The target is a DUF2835 family protein, possibly a single domain of it: MRDEESICRIIFQINLERQDMENYYAGRLTRFAGLSEDGRRVVLPASAFRPFVTESGVHGRFELVYQLTEKRIVSLRRLAPNSD

The starting binder is a nanobody, numbered sequentially along its chain: QVQLVESGGGLVQAGGSLRLSCAASGRTISNYNVGWFRQAPGKEREIVGAISWSGVSTYYADSVRGRVTISRDYAQNTVYLQMNSLKPEDTAVYYCAANNIISLDLGLPQGEYDYWGQGTQVTVSS

The two are predicted to dock like this:
Amino acid sequence: MRDEESICRIIFQINLERQDMENYYAGRLTRFAGLSEDGRRVVLPASAFRPFVTESGVHGRFELVYQLTEKRIVSLRRLAPNSD
Amino acid sequence: QVQLVESGGGLVQAGGSLRLSCAASGRTISNYNVGWFRQAPGKEREIVGAISWSGVSTYYADSVRGRVTISRDYAQNTVYLQMNSLKPEDTAVYYCAANNIISLDLGLPQGEYDYWGQGTQVTVSS
Repeated sequence: MRDEESICRIIFQINLERQDMENYYAGRLTRFAGLSEDGRRVVLPASAFRPFVTESGVHGRFELVYQLTEKRIVSLRRLAPNSD
Repeated sequence: QVQLVESGGGLVQAGGSLRLSCAASGRTISNYNVGWFRQAPGKEREIVGAISWSGVSTYYADSVRGRVTISRDYAQNTVYLQMNSLKPEDTAVYYCAANNIISLDLGLPQGEYDYWGQGTQVTVSS
């Protein structure tokens, strides 16, 4: 039994390194993956992380708020380390 | 670790219906998305459809849209594929598969699925 749910909030960690950035800029890596605090893989379009991409990679702890039924990101933001 | 076992396959006349079952054991699949795939002789394995871990969202490939329904029973730890108006081109081995990915897209490629059943044969005669 699942509660009716259209909004979901997930906290997850991304660690993409230099090699991943090479693949991203080459167009070979179109989705970024991270690990949620409860151990599930979180897979999002790479385009969603555009504001966070640097030459050294994409790193950090992120909050995703999304709608399941609308298949839509409501917000994606980087969280401060060791704080919320 | 999750074990998946499909059942309900068999021979059916064109226009008929079948319900396939994907029973899980080892642990509950209540937090898993479940996909149904099929592979006809000489063809690549293709997605038929999928149901989200929450049960709120489904996806159906265009080739079967309107003819299949995926549902799940959390108490029985089982996912069903109801197929209606079957055609000879639906003849294939059908597989269920599971992943625990949080994603906006249910039409994930087969490489994203971590657990697979051994398959059940569906044969549709003309």

Every structure and outcome here comes from computer prediction, and none has been measured.

## Round 1: N31Y + V56I

Q: Is the N31Y + V56I variant predicted to out-bind the starting design?

A: No, it roughly ties, so neither mutation is kept. Binder position 31, in CDR1, has no steady target contact as either asparagine or tyrosine. In CDR2, V56 rests against target T69, while the longer isoleucine rests against neighbouring L68. Trading one small contact for another may explain the tie.

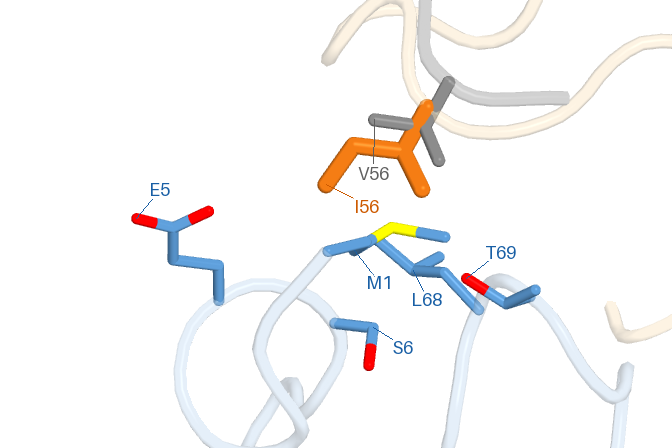
V56I near target L68 and T69, with the old side chain in gray, the new one in orange and target residues in blue. Dashes in these pictures mark polar contacts in a single prediction; the text goes by what most predictions agree on, which may be fewer bonds.

## Round 2: G107L

Q: Does G107L disrupt the binder's predicted association with the target?

A: No, association is promoted, and L107 is carried forward. Neither glycine nor leucine at this CDR3 position makes steady contact with the target, so contacts don't explain the gain. Leucine allows fewer backbone shapes than glycine and may help settle the loop.

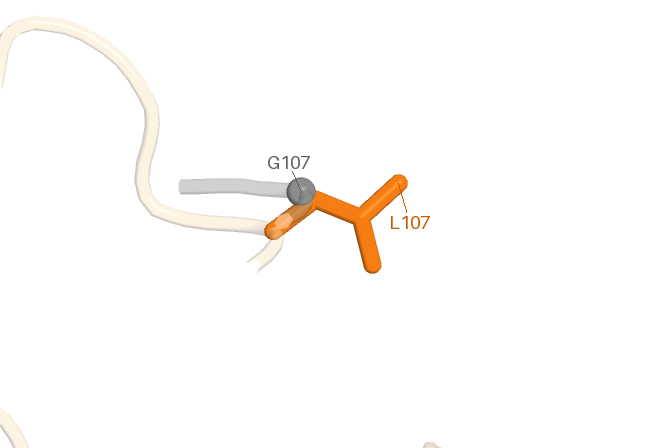
G107L, with no target residue close enough to be drawn.

## Round 3: I102V + P109G

Q: Where does the I102V + P109G variant land relative to the best design so far?

A: Above it in the predictions, so both CDR3 mutations stay. Binder position 102 forms backbone hydrogen bonds with target R41 and V43, much like a paired strand. Valine, which also suits strands, preserves these and the packing against target R40, V42 and Y66, but loses I10.

Position 109 has no steady contact before or after. Elsewhere, binder N100 gains a hydrogen bond to the backbone of target G39, and binder S103 settles against V43. The loop may seat better, though neither mutation can take the credit alone.

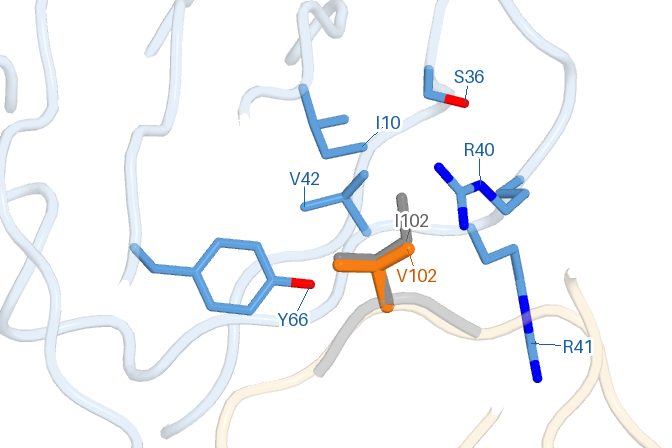
I102V among target I10, R40, R41, V42 and Y66.

## Round 4: S54N + L104M

Q: Does S54N + L104M reduce the binder's predicted affinity for the target?

A: Yes, it seems to fall sharply, and both mutations are dropped. Beforehand, S54 in the binder's CDR2 lies against target L68, and L104 in CDR3 nestles among target L44, P45, Y66 and I73. The variant cannot be placed reliably on the target. Flexible methionine may fill that hydrophobic patch less well than branched leucine, or asparagine may fit poorly beside L68.

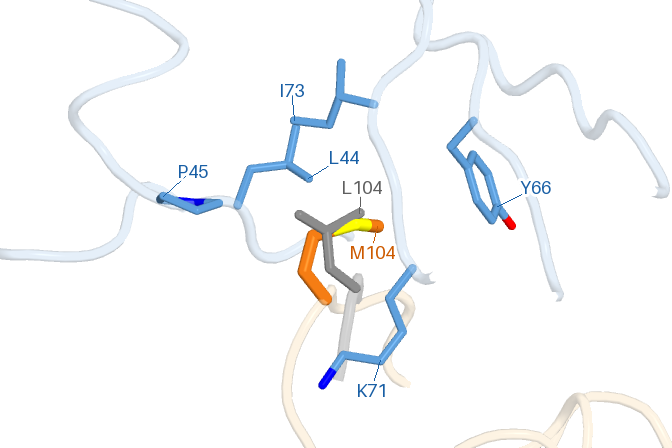
L104M beside target L44, P45, Y66, K71 and I73.

## Round 5: S54N + S103G

Q: Can the S54N + S103G variant beat the best design so far on predicted binding?

A: No, it falls far short and is set aside. Binder N54 only grazes target C8 and L68, where serine sat against L68. In CDR3, G103 gives up serine's packing on target V43 for glancing contacts, although binder V102 regains target I10. Glycine may loosen the strand-like segment. S54N is shared with the previous round, which makes it a suspect without isolating it.

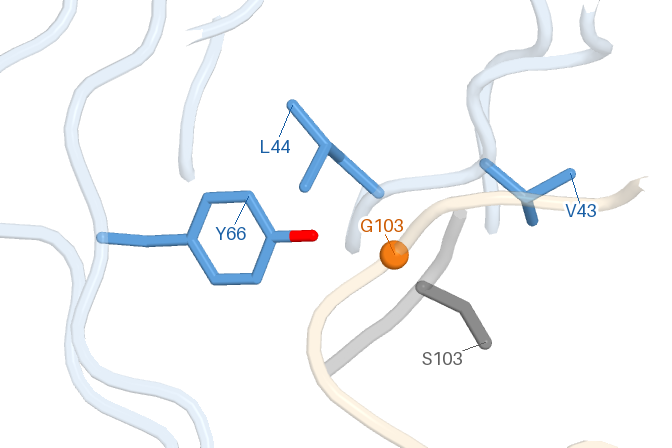
S103G near target V43, L44 and Y66.

## Round 6: D114S

Q: Does D114S disrupt the modelled association with the target?

A: Yes, association weakens, so D114 stays. This CDR3 aspartate only brushes target R41, and serine makes no steady contact. Binder S103 also loses its hold on target V43. A negative charge near the arginine probably helps even without close contact, or the aspartate may support the loop's shape.

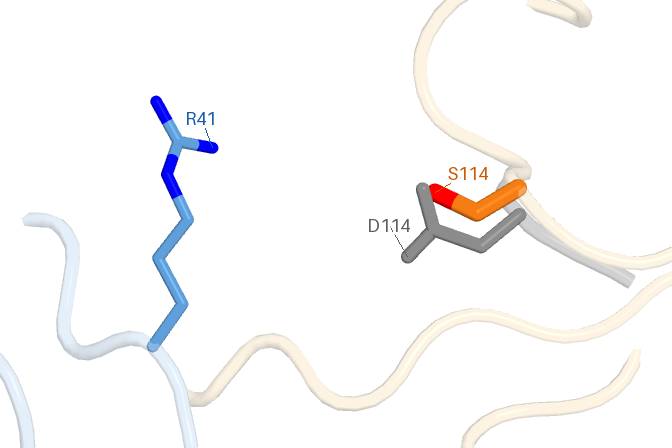
D114S next to target R41.

## Round 7: S57H + E112W

Q: Where do the predictions put S57H + E112W relative to the best design so far?

A: Above it, and both mutations are carried forward. In CDR2, binder S57 hardly reaches target L68 and K71. Histidine hydrogen-bonds to the L68 backbone and lies against T69 and K71.

In CDR3, binder E112 began with a salt bridge to target R41 but by now only skims it, so there is probably little to lose. W112 covers target V43 and hydrogen-bonds to R41 through its own backbone. Binder V102 also picks up target I10, and binder L107 now reaches V43. Both new rings plausibly help by turning marginal positions into real contacts.

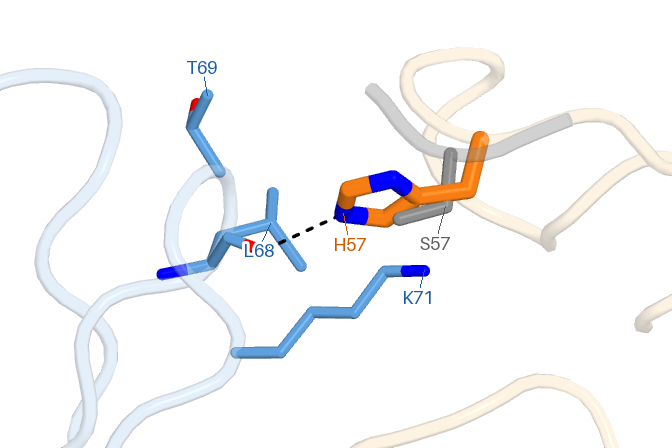
S57H alongside target L68, T69 and K71.

## Round 8: N31W + S103F

Q: Does N31W + S103F lower the binder's expected affinity?

A: Yes, it seems to decrease, and neither mutation is kept. Both replace faint contacts with fuller ones: binder W31 lies against target D38 and R40, and binder F103 against target R31, V43 and L44. Binder N100 even gains a backbone hydrogen bond with target R41. However, binder L107 and W112 both lose V43, suggesting that phenylalanine crowds out useful neighbours.

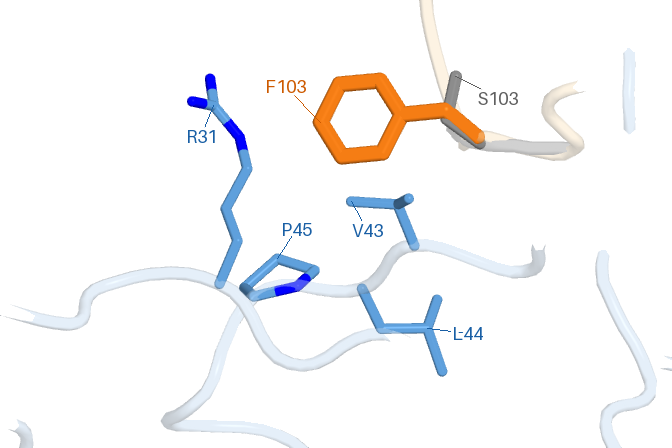
S103F among target R31, V43, L44 and P45.

## Round 9: N100E + V102Y

Q: Is the N100E + V102Y variant expected to out-bind the best design so far?

A: No, it falls far short and is discarded. Binder N100 had rested on target R40, while V102 sat against target I10, R40 and Y66 with its backbone paired to R41 and V43. The variant has no dependable predicted placement. Tyrosine may be too large for a site that accepts valine and isoleucine, though the new glutamate could also contribute.

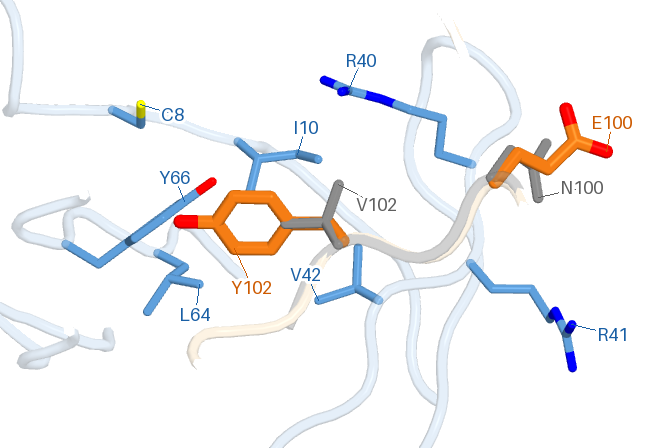
N100E + V102Y laid onto the earlier design's pose, near target I10, R40, R41, V42 and Y66.

## Round 10: N99S + I101V

Q: Does N99S + I101V disrupt the predicted association?

A: Yes, severely, so both CDR3 mutations are rejected. Binder position 99 remains at the fringe of target R41, and V101 lies against R41 and V43 just as isoleucine does. Binder V56 slips off target L68, but the contacts hardly explain so large a drop. The smaller side chains may support the loop less well.

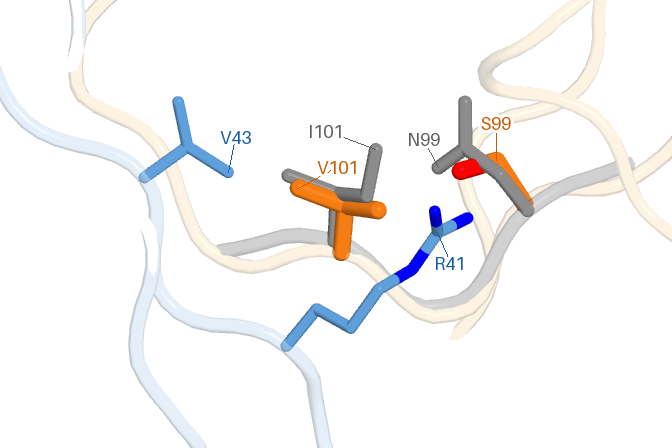
N99S + I101V beside target R41 and V43.

## Round 11: N31L + N100D

Q: Where does N31L + N100D land against the best design so far?

A: Below it in the predictions, so both asparagines stay. Binder L31 loses asparagine's light touch on target R40, and binder V56 again leaves target L68. Binder D100 rests on R40 as N100 does, without forming a salt bridge. Placing an acid beside an arginine does not guarantee that they pair.

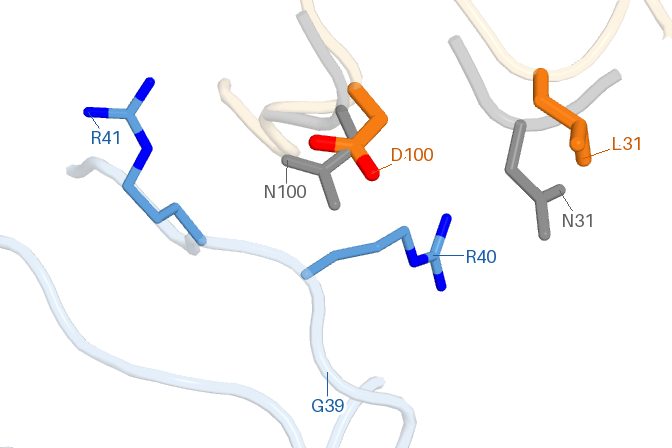
N31L + N100D, with target G39, R40 and R41.

## Round 12: N99V + D105E

Q: Does N99V + D105E reduce predicted affinity?

A: Yes, it seems to drop steeply, and neither mutation is kept. Binder position 99 still scarcely meets target R41. In CDR3, D105 forms a salt bridge with target K71, whereas the longer glutamate pairs with target R31. Binder N100 gains a hydrogen bond to target R40, but W112 loses its bond to R41. The switch of partners may shift the loop, or losing N99 may unsettle it.

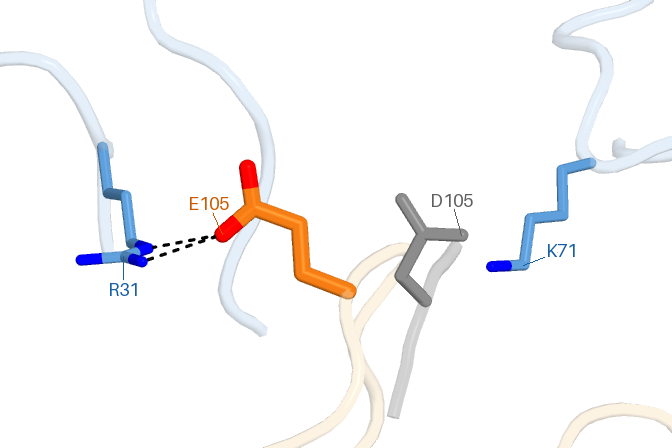
D105E with target R31 and K71.

## Round 13: L104H + L107Y

Q: Can L104H + L107Y out-bind the best design so far in the predictions?

A: No, it falls well short, by a large margin, and both leucines stay. Binder L104 had been tucked against target P45, Y66, K71 and I73, and binder L107 against target R31 and V43. The variant finds no convincing position on the target. Polar histidine probably suits the largely hydrophobic patch poorly, and tyrosine may crowd V43.

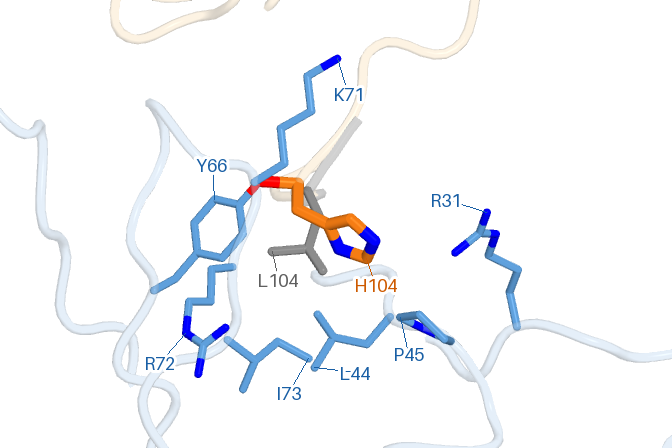
L104H near target L44, P45, Y66, K71 and I73.

## Round 14: S54F + D105S

Q: Does S54F + D105S disrupt the computed association?

A: Yes, badly, and both mutations are dropped. Binder F54 lies against target L68 as serine does, but binder V56 loses that contact, perhaps displaced by the ring. Binder S105 cannot form aspartate's salt bridge with target K71 and has no steady contact. Either change could account for the loss.

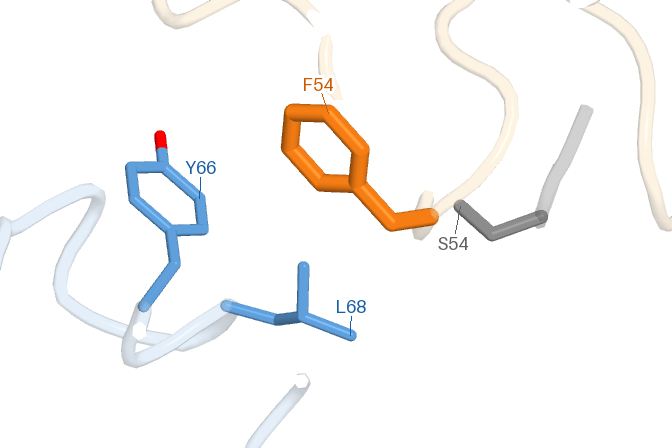
S54F beside target Y66 and L68.

## Round 15: H57F + L107I

Q: Where does H57F + L107I land relative to the best design so far?

A: Far below it in the predictions, so neither mutation is adopted. Binder F57 covers target L68, T69 and K71, but its ring cannot make histidine's hydrogen bond to the L68 backbone. Binder I107 keeps leucine's contacts with target R31 and V43, while binder W112 loses V43. Bulk alone may be insufficient at 57, and isoleucine's different branching may disturb W112.

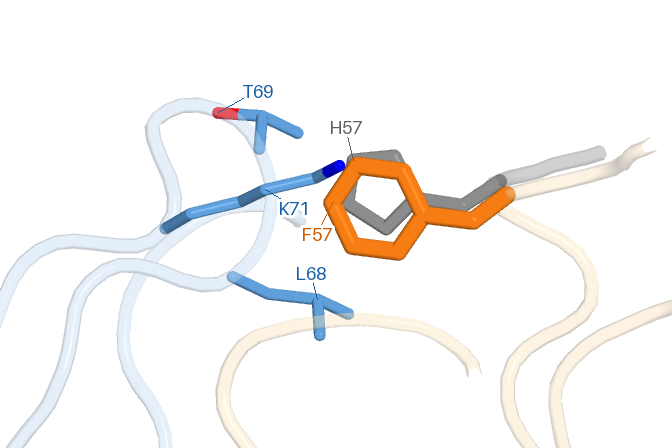
H57F against target L68, T69 and K71.

## Round 16: H57S + G109P

Q: Does H57S + G109P reduce the binder's modelled affinity?

A: Yes, it seems to decrease greatly, so these returns to starting residues are rejected. Binder S57 loses the hydrogen bond to target L68 and only skims that loop. Position 109 still has no steady contact, yet CDR3 contacts shift: L104 gains target R72, D105 loses its bridge to K71, and L107 leaves V43. Rigid proline may reshape the loop, though its effect cannot be separated from the loss of histidine.

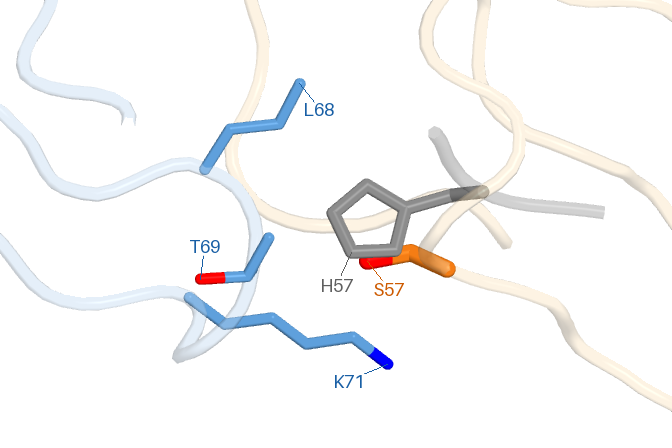
H57S near target L68, T69 and K71.

## What this target wants

The best design overall carries S57H + I102V + G107L + P109G + E112W. It is predicted to bind far better than the start, with a confidently modelled interface.

Its sequence is: QVQLVESGGGLVQAGGSLRLSCAASGRTISNYNVGWFRQAPGKEREIVGAISWSGVHTYYADSVRGRVTISRDYAQNTVYLQMNSLKPEDTAVYYCAANNIVSLDLLLGQGWYDYWGQGTQVTVSS

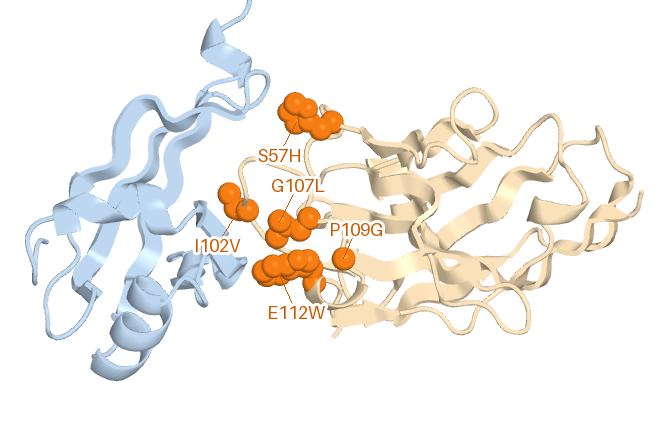
The final complex, with the target in pale blue, the binder in pale orange and side chains that differ from the start as orange spheres.

The predictions favor a CDR3 that pairs its backbone with the target strand at R41 and V43, with a compact, branched side chain such as valine at binder position 102. Around it they favor hydrophobic packing: binder I101, L107 and W112 on target V43, and binder L104 against target P45, Y66 and I73. Aspartates at binder positions 105 and 114 supply salt bridges to target K71 and R41.

In CDR2, they favor a ring that can hydrogen-bond at position 57, where histidine reaches the backbone of target L68. Small S54 and V56 rest on the same target loop, and binder W53 meets target C8.

Most unfavorable mutations came in pairs, so the cautions are tentative. The predictions favor keeping binder N99, N100, S103 and G109, and avoiding large rings at 102 and 103, replacements for L104, larger side chains at 54 and the loss of either aspartate. Extra contacts appear to offer little when they displace existing ones.